Scientist: The target is an ABM domain-containing protein from Rhodobacterales.

Target sequence: MPLTILNTYALLSTPEAFTAAIEALAARVETEGHPGIRGYRFFVNAGDSTARAVIDYDDAAAWIGHHDIAMPWPEMKALHSVARLTDVVFLGDLTPEIQAWIDTSTLTATIHSGNAPTAGFTR

Starting minibinder: HNIMPLGDYYWAFAMAKNAEMVQELIEQLKVDLAQLKKENKNGADDERVAGYEEALEIAKQAYEKLK

This is the structural model for those sequences.
Amino acid sequence: MPLTILNTYALLSTPEAFTAAIEALAARVETEGHPGIRGYRFFVNAGDSTARAVIDYDDAAAWIGHHDIAMPWPEMKALHSVARLTDVVFLGDLTPEIQAWIDTSTLTATIHSGNAPTAGFTR
Amino acid sequence: HNIMPLGDYYWAFAMAKNAEMVQELIEQLKVDLAQLKKENKNGADDERVAGYEEALEIAKQAYEKLK
């Protein structure tokens, strides 16, 4: 079951530092990341010191696998040094496997789930 | 002085495997926060102090979740 994730970050440093960190991270995810990532897009709002991600996954295994693969990367460390993940929106199922992963992790971001697919298309 | 950067704390929390590791980071963060408050002259570092205080509260939430 495909899912789209919307992340919100509070910036710990400048928008420019976030941009530099995410450029490096996104480049590595594209070449070495989990093959089930279908979209990996980030946006920064200098006006309110936040950033947002829109990430498309093939399924729950891709979500879990991405975090297992990328978390030890220097590029992911660089992201954590400039931004704190505050909110995660699941567009699609928060599956039991993902819930178990979250429950055994240090993740304290606010989780927004229960968003069932209805209608739409992607070109 | 040897106060660990705030972002390094958030990274270390993300990598922690269990409540014991989180508690060790909480103790380190308490020491750094105390040092930062001691060095904060005329409120020059008030925003930085607030950031470390927030990180401490987040770490305590992670500890309570995992313990």

Colleague: All structures and binding outcomes here are computed, not measured.

Scientist: What happens with the binder swaps G7L, W11Q and A14N?

Colleague: All sit in helix 1. G7 grazes target L12, H80 and S81; W11 rests against M71, P72, M76, K77 and H80; and A14 meets H80. The variant ranks far worse than the start, our reference, and has no reliable pose. Losing the broad tryptophan ring may matter, but the swaps cannot be separated.

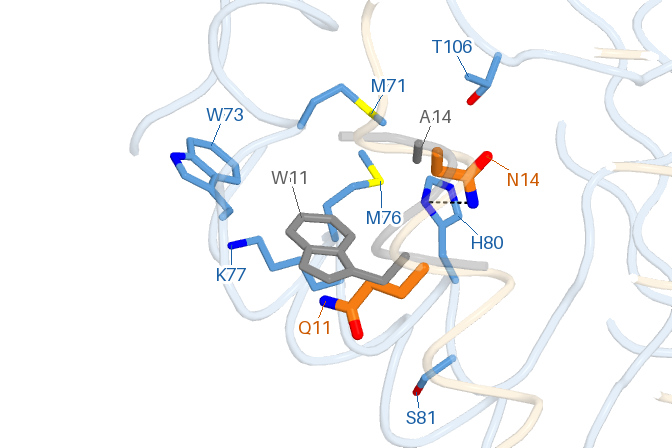
W11Q and A14N, with old side chains gray, new ones orange, and target residues including M71, K77 and H80 blue. Only one of the repeated predictions is pictured each time, with dashes for its possible hydrogen bonds; the text goes by what most predictions agree on, which may be fewer bonds.

Scientist: What about M15F, Q61M and L66V?

Colleague: M15 in helix 1 lies against target M71 and P72. In helix 3, Q61 skims target T108 and L66 contacts T104. This combination scores below the reference. Its placement is uncertain, so contacts cannot explain why.

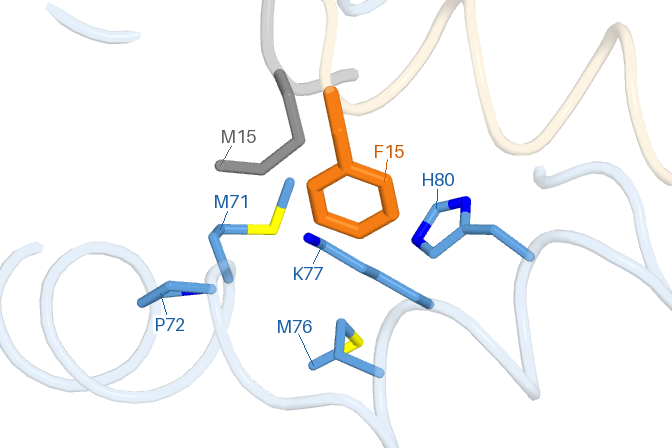
M15F near target M71 and P72.

Scientist: And W11Y alone, changing the ring that spans target M71, P72, M76, K77 and H80?

Colleague: That is predicted to strengthen binding and becomes the reference. Y11 keeps the packing against target K77 and H80 and hydrogen-bonds to the backbone of M71. Tyrosine probably suits the site by pairing an aromatic face with a hydroxyl.

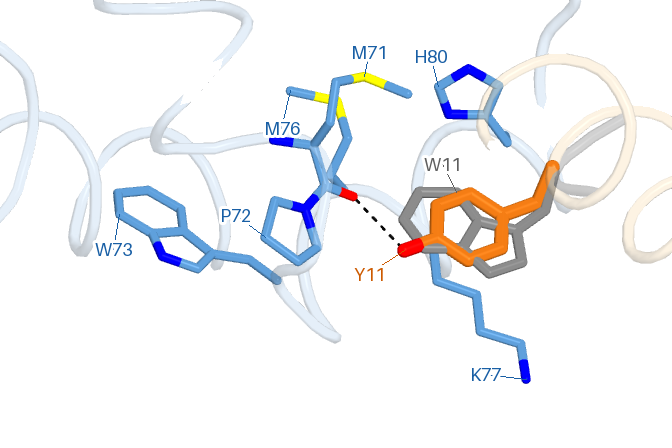
W11Y with target M71, K77 and H80.

Scientist: How does Q61R fare, where glutamine only brushes target T108?

Colleague: It ranks about level with the reference and is not kept. Arginine also just brushes T108, apparently finding no partner for its charge.

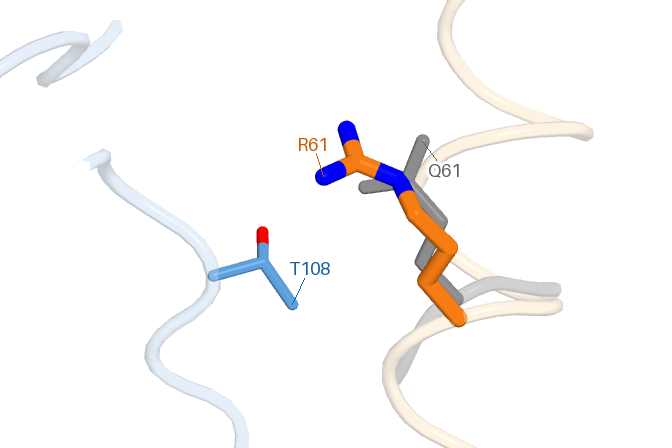
Q61R beside target T108.

Scientist: What does Y10H do in helix 1?

Colleague: Y10 leans on target L12 and R84. The swap is predicted to be harmful. Histidine retains L12 but loses R84, perhaps because its smaller ring cannot span both.

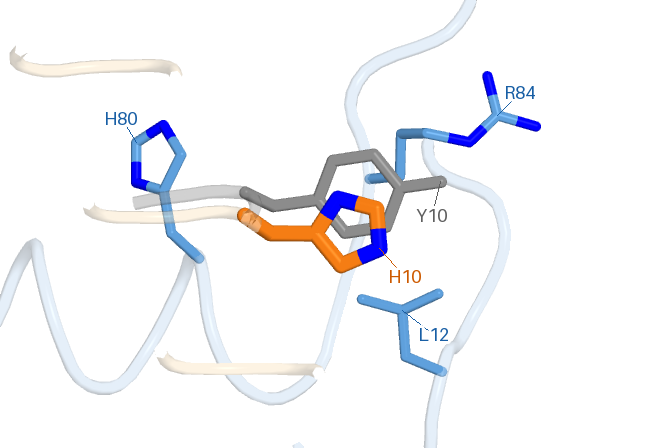
Y10H with target L12, H80 and R84.

Scientist: And F13L, on the same helix?

Colleague: F13 makes a backbone hydrogen bond to T106 in a target loop. The variant scores above the reference and replaces it, carrying W11Y along. Leucine preserves the bond and adds packing against T106, suggesting that it fits beside the loop better than a rigid ring.

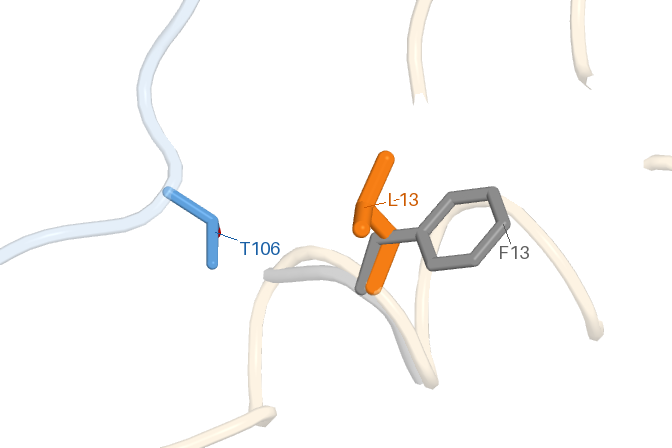
F13L beside target T106.

Scientist: Suppose Y10Q, A16Q and I58D come together?

Colleague: Y10 contacts target L12 and R84, A16 in a binder loop grazes target T106, and I58 in helix 3 rests on target R84. The trio ranks far worse, with no dependable pose. Removing two nonpolar surfaces around R84 could contribute, though this variant isolates no swap.

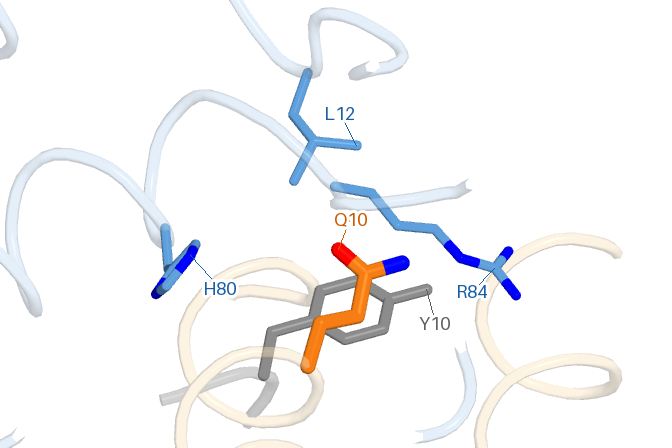
Y10Q with target L12, H80 and R84.

Scientist: What about Q61R now that the reference has L13?

Colleague: Q61 still makes only glancing contact with target T108. The swap is predicted to be harmless but no improvement, so the reference stays. Arginine's contact is just as marginal.

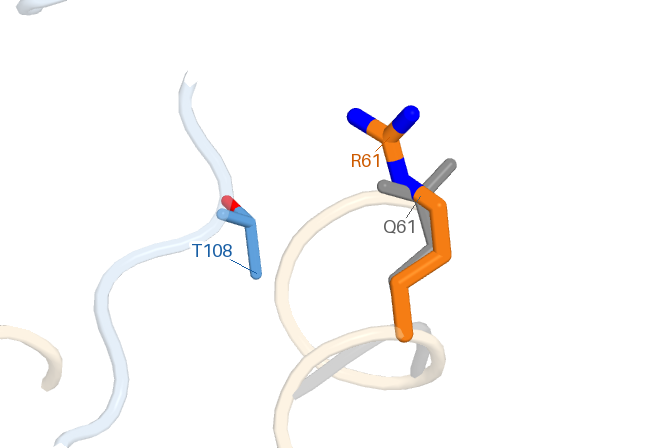
Q61R near target T108.

Scientist: And Q28E, A59L and Q61R together?

Colleague: Neither Q28 in helix 2 nor A59 in helix 3 consistently touches the target, and Q61 skims target T108. This variant ranks better, and all three swaps enter the reference. E28 and L59 make no lasting target contact, R61 still skims T108, and binder A62 loses its packing against target T106, so contacts do not explain the gain. Since Q61R alone changes little, Q28E, A59L or the combination may matter, possibly through the binder's own fold.

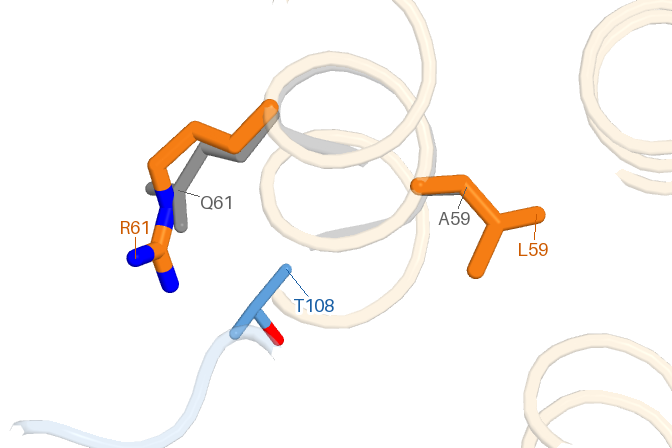
Q61R and A59L with target T108.

Scientist: What comes of M15K, where methionine lies against target M71 and P72?

Colleague: It is predicted to weaken binding greatly. Lysine holds no stable contact with the target. A charged tip is probably a poor match for that nonpolar patch.

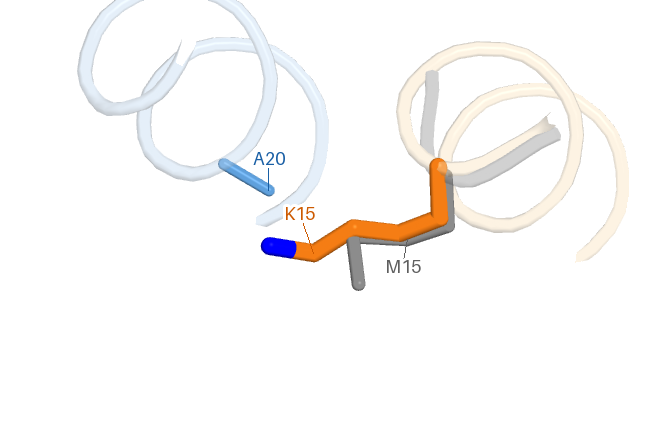
M15K with target A20, the old binder laid onto the new pose.

Scientist: How about I58D alone, replacing the isoleucine against target R84?

Colleague: It scores far below the reference. Aspartate forms a salt bridge with R84 and binder A62 regains target T106, but binder Y10 loses target L12. The charge pair seemingly cannot make up for lost nonpolar packing, perhaps because binder E54 already pairs with R84.

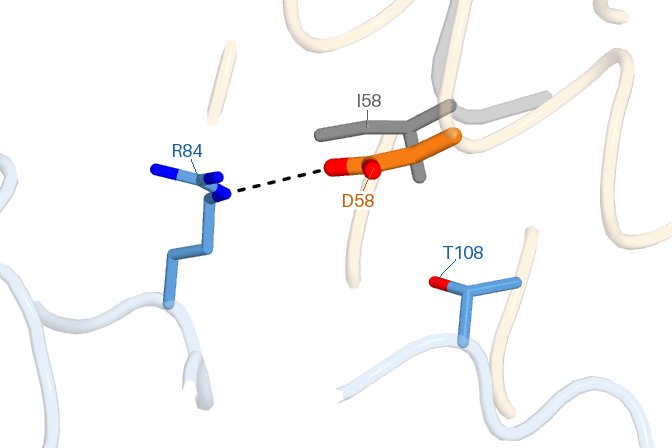
I58D with target R84 and T108.

Scientist: And A16Q alone, at the loop alanine that lightly touches target T106?

Colleague: That ranks far worse. No trustworthy pose emerges, so the cause is unclear. The loop may lack room for a longer side chain, or alanine may favor its shape.

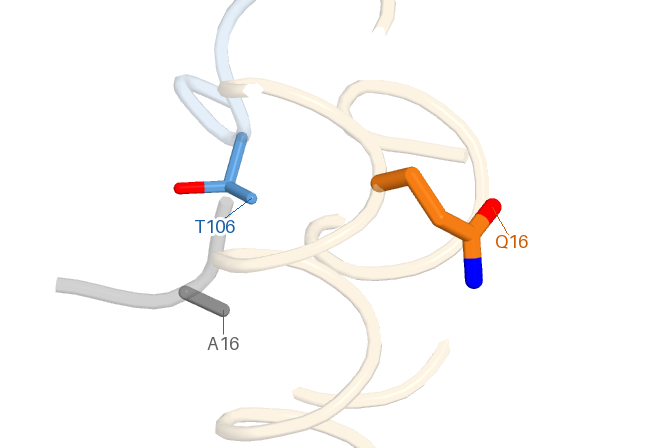
A16Q near target T106, the variant laid onto the earlier design's pose.

Scientist: What does I58F do to isoleucine's contact with target R84?

Colleague: The swap is predicted to be very harmful. Phenylalanine still lies against R84, so the contacts offer no explanation. Taken with aspartate, it suggests that isoleucine's size and branched shape matter alongside its nonpolar character.

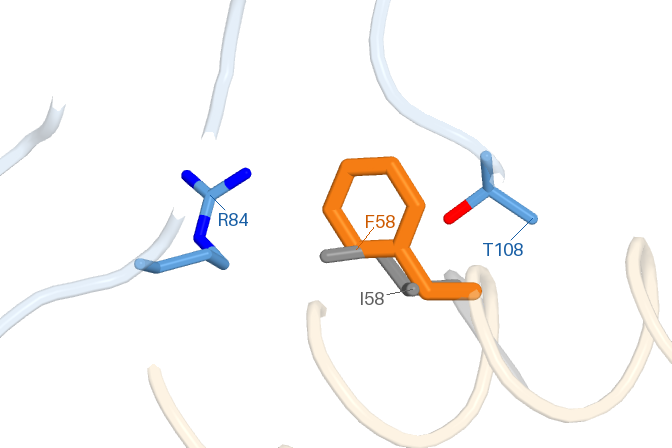
I58F with target R84 and T108.

Scientist: And Y10I, replacing the ring against target L12 and R84?

Colleague: This one scores far below the reference. Isoleucine holds R84 but lets go of L12, the reverse of histidine. Neither seems to have tyrosine's reach.

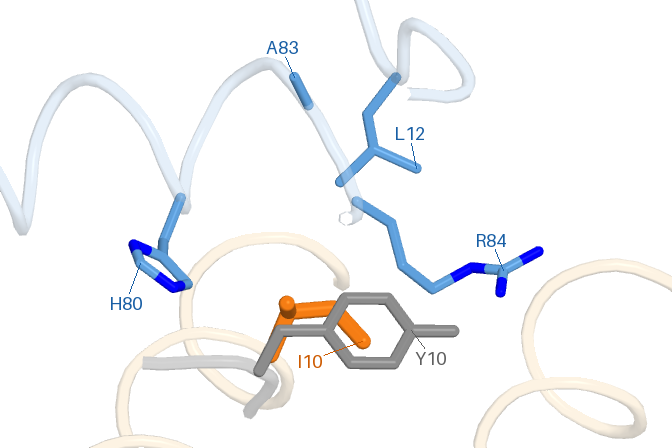
Y10I with target L12, H80, A83 and R84.

Scientist: What happens with Y11R?

Colleague: Y11 hydrogen-bonds to the target's M71 backbone and rests against K77 and H80. Predicted binding weakens sharply. Arginine contacts target K77 and S81 but gives up the hydrogen bond and H80. Binder M15 gains target K77 and binder I58 gains target T108, apparently without compensating. A positive charge beside K77 may also be unfavorable.

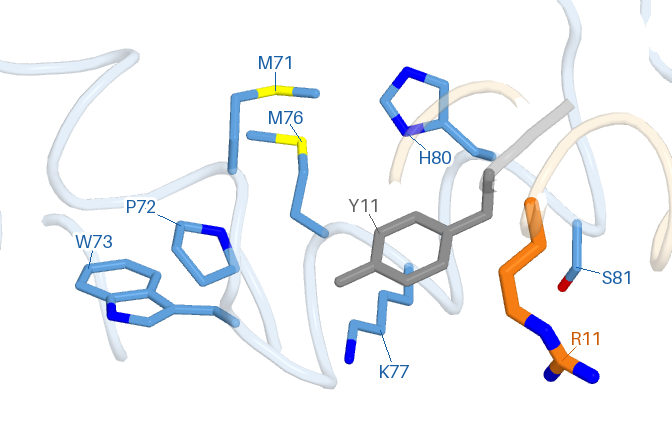
Y11R with target M71, K77, H80 and S81.

Scientist: And Y10E, at the tyrosine bridging target L12 and R84?

Colleague: It ranks worse than the reference. Glutamate touches target L12, H80 and R84 and forms a salt bridge with R84, so the contacts alone do not account for the drop. Stripping water from a carboxylate is costly, and tyrosine's broad ring may cover this surface better.

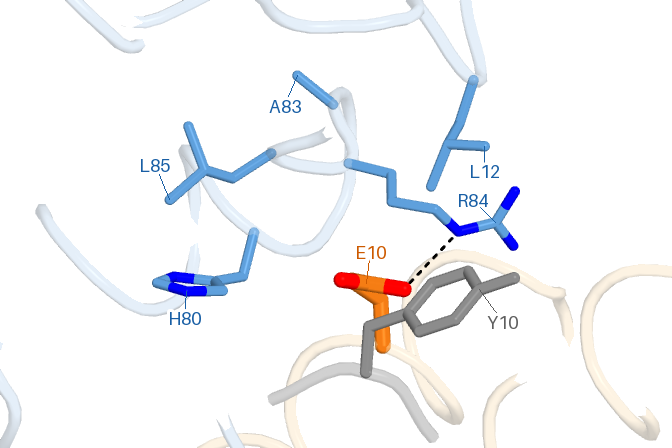
Y10E with target L12, H80 and R84.

Scientist: Which design is best overall?

Colleague: The one carrying W11Y, F13L, Q28E, A59L and Q61R. It ranks far better than the start, and its interface is predicted with confidence.

Final sequence: HNIMPLGDYYYALAMAKNAEMVQELIEELKVDLAQLKKENKNGADDERVAGYEEALEILKRAYEKLK

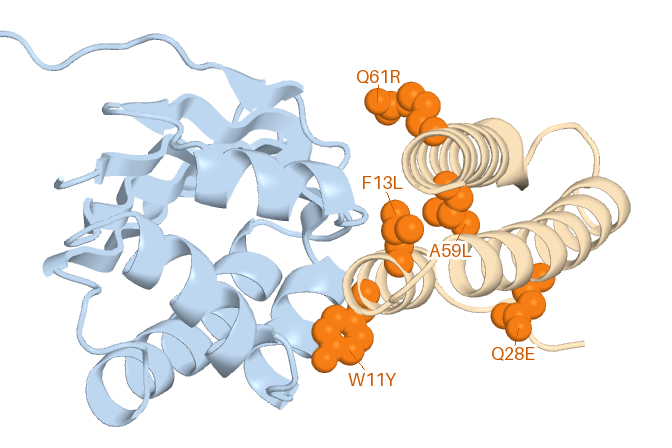
The whole final complex, with the target pale blue, the binder pale orange, and side chains that differ from the start as orange spheres.

Scientist: So what does this target want from a binder?

Colleague: On binder helix 1, the predictions favor tyrosine at 10 to span target L12 and R84, and tyrosine at 11 to lie against target K77 and H80 while bonding to the M71 backbone. They prefer leucine at 13 beside target T106, and nonpolar methionine at 15 against target M71 and P72. In the following binder loop, small alanine is favored over glutamine at 16.

On helix 3, they favor branched, nonpolar isoleucine at 58 against target R84, while position 61 accepts glutamine or arginine. Binder E54 forms a salt bridge with R84, and binder K65 hydrogen-bonds to the target backbone at I102, S105 and L107. Binder A14 and L66 add packing against target H80 and T104, respectively. None of those four is swapped alone, so their value is inferred from modelled contacts.

The predictions argue against the charged replacements tried at 10, 11, 15 and 58, smaller side chains at 10, and a bulky ring at 58. Around target R84, they favor well-fitted packing over an extra salt bridge.